Substitutions in an antibody Fv modelled against an archaeal ArsR family regulator

A tryptophan, the only aromatic residue of its kind in the site, lies in a loop of the target, an archaeal ArsR family transcriptional regulator. The site also includes lysines, an arginine, and a stretch rich in leucines and acidic residues. All structures and effects described here are computed, and none is measured experimentally.

Target sequence: MGQQEIYKLMKKKDKWMSCREISECVGTSQSTASTSLRKLHDQKEILRKNRSSQYLKGVKVSVYLWRIKPLELDDDTLEH

Starting Fv: VH: QVQLQQSGADLVRPGASVKLSCTASGFTITDYLMHWVKQRPEQGLEWIGRIDPEDGETKYAPKFQDKATLTADTSSNTAYLQLSSLTSEDTAVYYCGRTQGKDSWGQGTTLTVSS VL: DIVMTQSQKLMSTSVGDRVSITCKASQIVNDDLAWYQQKPGQSPKPLIYLANLRLTGVPDRFTGSGSGTDFTLTINNVQSDDLADYFCLQRYSEPYTFGAGTKLELK

A model of the two together, with the target as the first chain:
Amino acid sequence: MGQQEIYKLMKKKDKWMSCREISECVGTSQSTASTSLRKLHDQKEILRKNRSSQYLKGVKVSVYLWRIKPLELDDDTLEH
Amino acid sequence: QVQLQQSGADLVRPGASVKLSCTASGFTITDYLMHWVKQRPEQGLEWIGRIDPEDGETKYAPKFQDKATLTADTSSNTAYLQLSSLTSEDTAVYYCGRTQGKDSWGQGTTLTVSS
Amino acid sequence: DIVMTQSQKLMSTSVGDRVSITCKASQIVNDDLAWYQQKPGQSPKPLIYLANLRLTGVPDRFTGSGSGTDFTLTINNVQSDDLADYFCLQRYSEPYTFGAGTKLELK
Repeated sequence: MGQQEIYKLMKKKDKWMSCREISECVGTSQSTASTSLRKLHDQKEILRKNRSSQYLKGVKVSVYLWRIKPLELDDDTLEH
Repeated sequence: QVQLQQSGADLVRPGASVKLSCTASGFTITDYLMHWVKQRPEQGLEWIGRIDPEDGETKYAPKFQDKATLTADTSSNTAYLQLSSLTSEDTAVYYCGRTQGKDSWGQGTTLTVSS
Repeated sequence: DIVMTQSQKLMSTSVGDRVSITCKASQIVNDDLAWYQQKPGQSPKPLIYLANLRLTGVPDRFTGSGSGTDFTLTINNVQSDDLADYFCLQRYSEPYTFGAGTKLELK
């Protein structure tokens, strides 16, 4: 399952989705989906937001949501 | 350049059916969901439904479930809205749209249902 | 169905003013709220997605804010070109629903 399949799913769904939700929709592992999502985000193709963070057994666990970047956004609207 | 070109204005009689078209250029409709919206001056904007042109899956707002049928023809890059059993309440401007982008709506089609 | 309420149907303003157009959802829609502008005889034009993300070409005097159920479109330094109908759209849950609109006109 490739990065292109995740991007196409996200473009059609156009909703905030967890890595787990995305991996279930495309039929891949969460590890594979997580790698693709980080790469897409580094390429500025998708958005990420922190849904929650908590400590579990001394380790910070963050839940991120991912979403297709709306097309034709003003560059400065995303800057912070 | 993204553009959605809708079919021209139509005047139809009550009880008839009509099929409105929406042809995309600058993108391939199978990459998106295609949406339809109804606008009346005093009732505002109402979402009719959407179609995934890749597999034909549709979802409709409940009030349009028995009124509207969405289809798509991927070879012509065109989405369709069929309205059945027309009444004066169907007189409106109908827009098609892709979910995002500043040029994501068509120009609208005015439908007039008159006896 | 999620009802989107724009309590002001008509707002009169002057060039240079700051106006705020509100939109309230009957249920939580998180940030999945868009703002549209429509001028007579034209199709709706999107201004803002995801409550506060402005599209290319939209002047920076347009600002979206809010989350959850209460949302605001603020226009600073109103220009005559800004006189139009403004409406919100929630895309959190199908069926997607629009506010009834707020018309902005000059005094």

Numbering is sequential along each chain. Each mutant is made from and compared with the reference, the best design up to that point.

Heavy-chain T30W alters a CDR-H1 residue whose backbone hydrogen-bonds to target K12. The prediction is that binding stays about the same, and the substitution is not kept. Tryptophan makes the same bond, which probably tolerates the exchange because it does not involve the side chain.

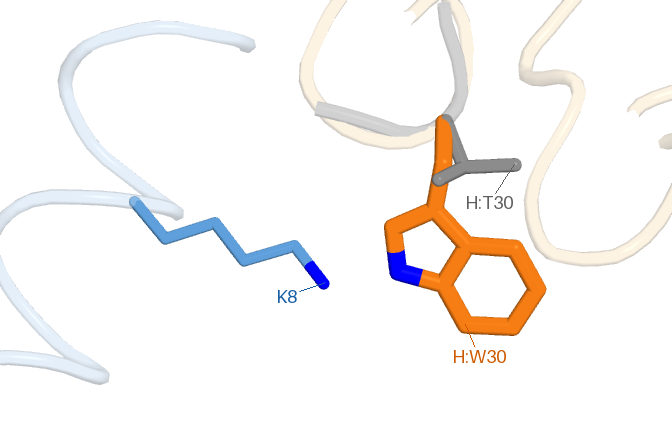
Heavy-chain T30W is shown near target K8, with the old side chain in gray, the new one in orange and target residues in blue. Each close-up shows one of several predicted models, with close polar atoms joined by dashes; only those that persist from model to model count as bonds in the text.

The next mutant combines heavy-chain L33F and G101A with light-chain D31E and L53G. Heavy-chain L33 rests against target K12, and G101 grazes target L71. Light-chain D31 hydrogen-bonds to and lies against target W16 and pairs with target K49, while L53 nestles among target L73, T77 and L78. Assuming the binder acquires all four, the complex is predicted to be less stable, and the set is dropped. Heavy-chain F33 reaches target K12 and K13, and A101 brushes target D14. Light-chain E31 keeps its polar bonds but not its packing, and G53 hardly meets the target. Lost nonpolar contact may be the cost, but no substitution is isolated.

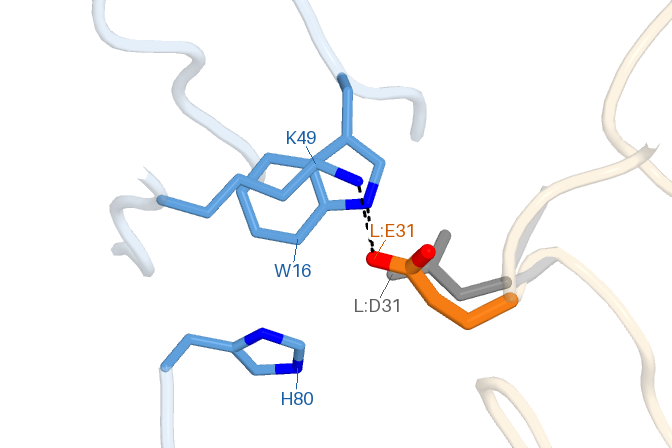
Light-chain D31E is shown with target W16, K49 and H80.

Light-chain S93D changes a CDR-L3 serine that makes no lasting contact. With it included, the binder is expected to track the reference closely, so serine stays. The aspartate finds no partner either, presumably lying too far from the target for its charge to matter.

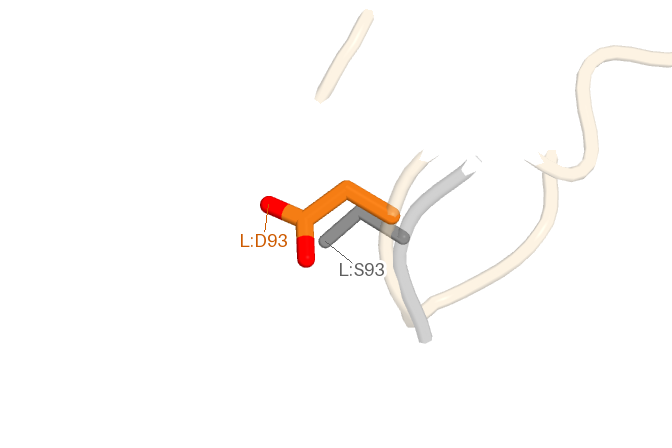
Light-chain S93D is shown, with no target residue close enough to draw.

Heavy-chain T99A shortens a CDR-H3 residue that skims target K11 and D14. Should the binder carry it, predicted affinity holds steady, and the reference is unchanged. Alanine makes no persistent contact, suggesting that the threonine contributes little.

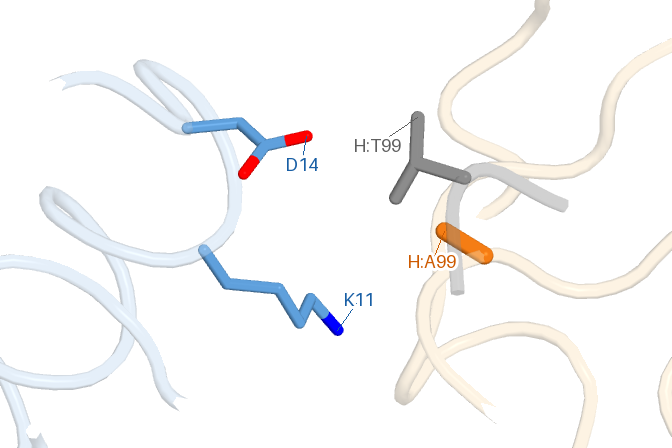
Heavy-chain T99A is shown with target K11 and D14.

Heavy-chain L33V trims the CDR-H1 leucine lying against target K12. Modelled binding after the substitution is stronger, and this mutant becomes the reference. Valine still meets target K12. Heavy-chain Q100 gains packing against target I68 and loses its hydrogen bond to the target L71 backbone, while light-chain L53 leaves target L78. A smaller side chain may let the loops settle differently, although these contacts do not clearly explain the gain.

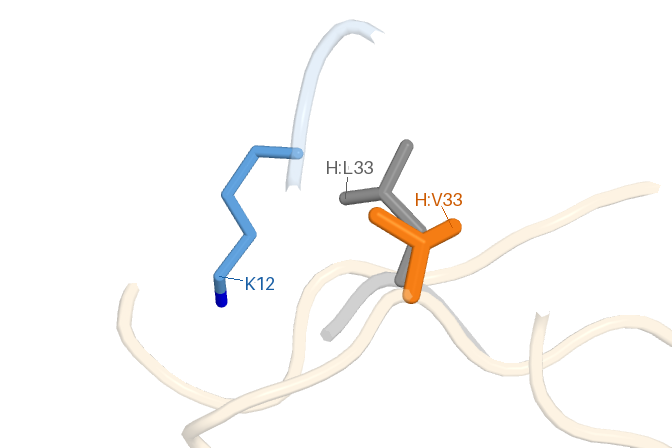
Heavy-chain L33V is shown with target K12.

Heavy-chain T99S removes a methyl group from the threonine at the edge of target K11 and D14. Relative to the reference, it leaves the computed association essentially unaltered and is not retained. Serine touches the same residues just as lightly, and a few light-chain contacts lapse without evident cost. As with alanine, the position appears undemanding among small residues.

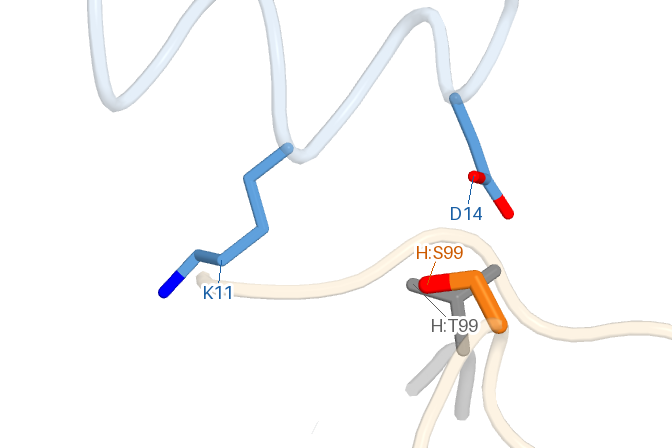
Heavy-chain T99S is shown with target K11 and D14.

Heavy-chain D31S and E54W are introduced together with light-chain L53S and L55V. Heavy-chain D31 lies at the fringe of target K11 and K12, and E54 forms salt bridges with target K8 and K12. Light-chain L53 sits against target L73 and T77, and L55 skirts target residues 71 to 74. The prediction is a large reduction in binding, and the set is discarded. The mutant has no reliable modelled placement, so its contacts cannot be read. Removing acids near the lysines while shrinking leucines near target L73 could weaken both regions, but the individual effects are unknown.

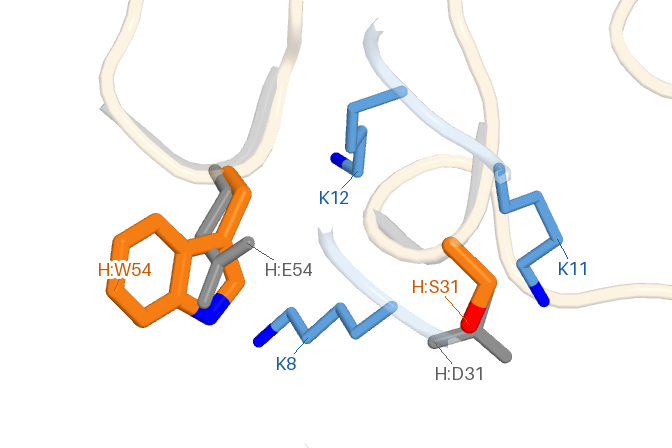
Heavy-chain E54W and D31S are shown with target K8, K11 and K12, with the mutant laid onto the earlier design's pose.

Light-chain R54E reverses a charge in CDR-L2. The arginine forms a salt bridge with target D74, and its backbone hydrogen-bonds to target D74 and T77. If the binder acquires the glutamate, the modelled complex is less stable, so arginine stays. The backbone bond to target D74 survives and the glutamate leans on target T77, but its negative charge now lies near target D74. Repulsion is the likely penalty.

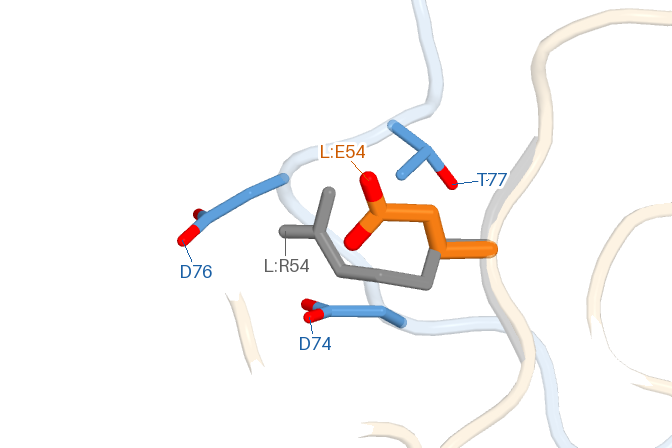
Light-chain R54E is shown with target D74, D76 and T77.

Another mutant joins heavy-chain D31E and V33Q to light-chain R54K and L55W. Heavy-chain D31 only brushes target K11 and K12, and V33 lies against target K12. Light-chain R54 pairs with target D74, and L55 makes glancing contact with target residues 71 to 74. As long as these are included, the binder is predicted to outbind the reference, and all four are carried forward. Heavy-chain E31 forms a salt bridge with target K11, while Q33 has little contact with target K12. Light-chain K54 keeps the backbone bond to target D74 without the salt bridge, and W55 spreads over target P70, E72 and L73. The longer acid and the broad ring are plausible contributors, though neither is tested alone.

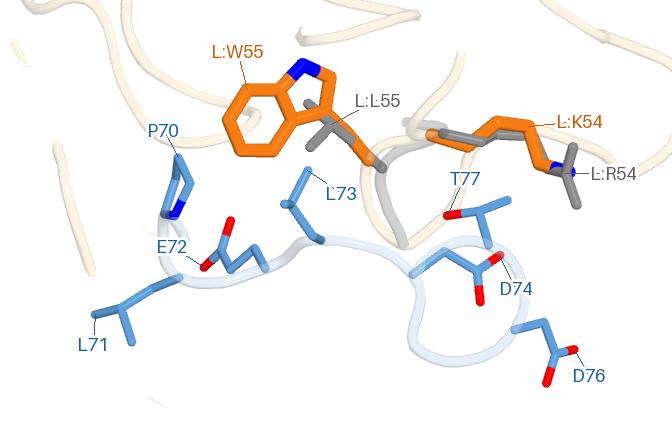
Light-chain R54K and L55W are shown with target P70, L71, E72, L73, D74, D76 and T77.

Heavy-chain K102H replaces a CDR-H3 lysine that lies along target E72 and hydrogen-bonds to it through the backbone. Should the binder carry histidine, its predicted affinity falls, and lysine is kept. Histidine preserves the packing but loses the bond. Being shorter and mostly neutral, it probably suits the neighbouring glutamate less well.

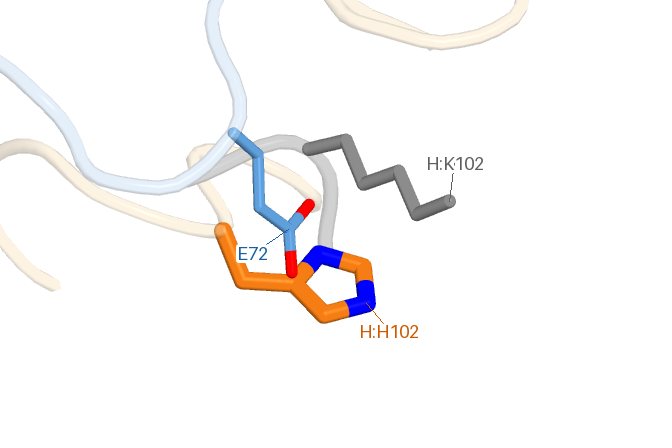
Heavy-chain K102H is shown with target E72.

Light-chain N52S alters a CDR-L2 asparagine with no steady contact in the current reference. Computed binding afterwards is about the same, and asparagine remains. Serine also stays clear of the target, which likely accounts for the tolerance. Heavy-chain Q100 loses contacts with target K11 and D14 at no apparent cost.

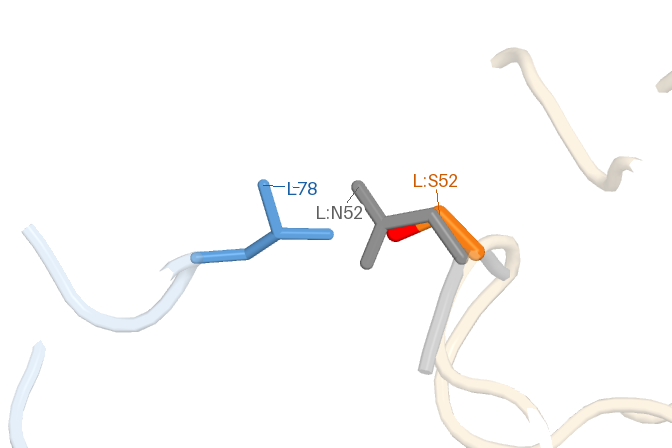
Light-chain N52S is shown near target L78.

Light-chain Y49F removes the hydroxyl from a framework tyrosine that hydrogen-bonds to target D14 and R67 and rests on target P70 and L73. Relative to the reference, it weakens the predicted association and is not adopted. Phenylalanine packs against target R67, P70 and L73 but cannot make the hydrogen bonds, and heavy-chain K102 loses its backbone bond to target E72. The hydroxyl seems to supply polar anchoring that the ring cannot replace.

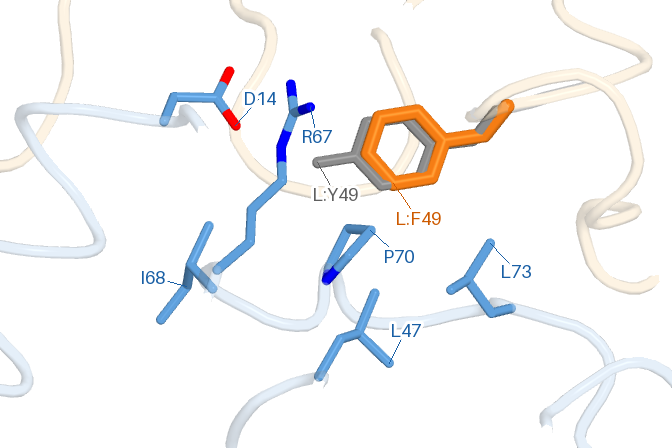
Light-chain Y49F is shown with target D14, L47, R67, I68, P70 and L73.

Heavy-chain Y32F removes the hydroxyl from a CDR-H1 tyrosine lying against target K11. The prediction is no appreciable effect on binding, and tyrosine stays. Phenylalanine makes the same contact. Unlike light-chain Y49, this tyrosine has no hydrogen bond to the target to lose, so the ring is probably sufficient.

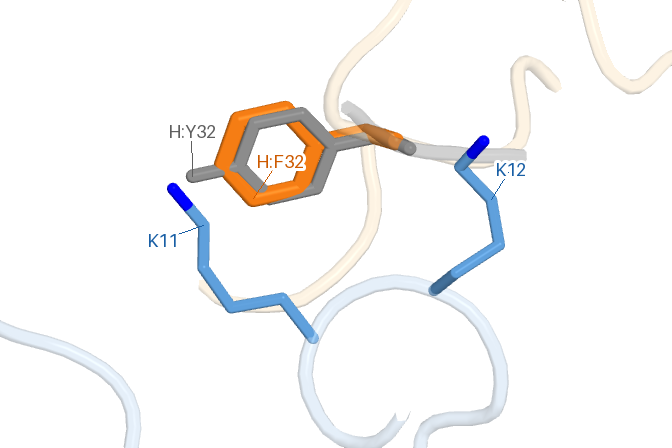
Heavy-chain Y32F is shown with target K11 and K12.

Light-chain R91Y replaces a CDR-L3 arginine that forms a salt bridge with target D14 while lying near the like charge of target R67. Assuming the binder acquires it, the complex is expected to be less stable, so arginine is retained. Tyrosine merely grazes target R67, and the backbone bond from heavy-chain K102 to target E72 again disappears. The lost salt bridge apparently outweighs any relief from repulsion.

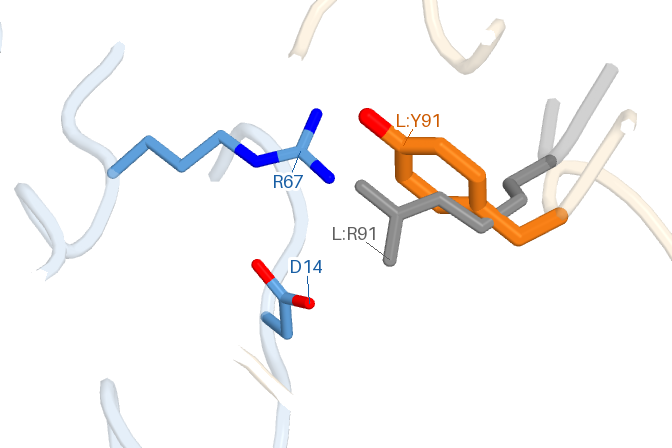
Light-chain R91Y is shown with target D14 and R67.

Light-chain N30D places a charge on a CDR-L1 residue that has no persistent contact. With it included, the binder is predicted to outbind the reference, and the substitution is kept. The aspartate forms a salt bridge with target K49, joining light-chain D31, and heavy-chain Q33 now packs against target K12. In contrast to light-chain S93D, this acid has a lysine within reach, which likely explains the gain.

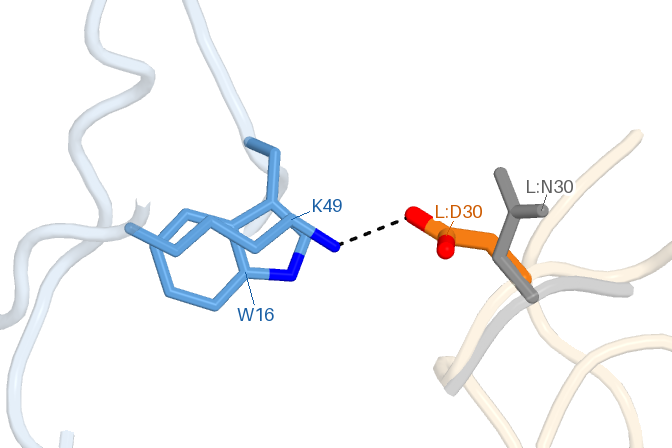
Light-chain N30D is shown with target W16 and K49.

This mutant is the best design overall, differing from the start by heavy-chain D31E and L33Q and light-chain N30D, R54K and L55W. Its predicted binding is far better than that of the starting Fv, and its modelled interface is moderately confident.

Final Fv: VH: QVQLQQSGADLVRPGASVKLSCTASGFTITEYQMHWVKQRPEQGLEWIGRIDPEDGETKYAPKFQDKATLTADTSSNTAYLQLSSLTSEDTAVYYCGRTQGKDSWGQGTTLTVSS VL: DIVMTQSQKLMSTSVGDRVSITCKASQIVDDDLAWYQQKPGQSPKPLIYLANLKWTGVPDRFTGSGSGTDFTLTINNVQSDDLADYFCLQRYSEPYTFGAGTKLELK

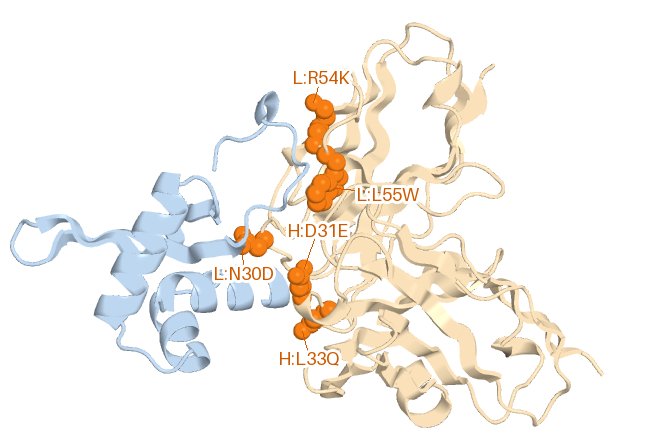
The whole final complex is shown with the target in pale blue, the binder in pale orange and the side chains that differ from the start as orange spheres.

The predictions favor a binder that matches each charged patch of this target. The best design sets heavy-chain E31, D52 and E54 against target K11 and K12, light-chain D30 and D31 against target K49, and light-chain D32 against target R67. Target D14 favors arginine at light-chain 91, and target E72 favors lysine over histidine at heavy-chain 102. Light-chain 49 does best with a tyrosine whose hydroxyl bonds to target D14 and R67, whereas either tyrosine or phenylalanine serves at heavy-chain 32.

Along target residues 70 to 78, the favored design offers bulky nonpolar side chains, light-chain L53 and W55, with backbone hydrogen bonds from light-chain K54 and T56. The predictions argue against an acid at light-chain 54. Less firmly, since the evidence comes from combined substitutions, they also argue against shrinking light-chain L53 or removing the acids facing the target lysines. The substitutions tried at heavy-chain 30 and 99 and light-chain 52 and 93 make little predicted difference.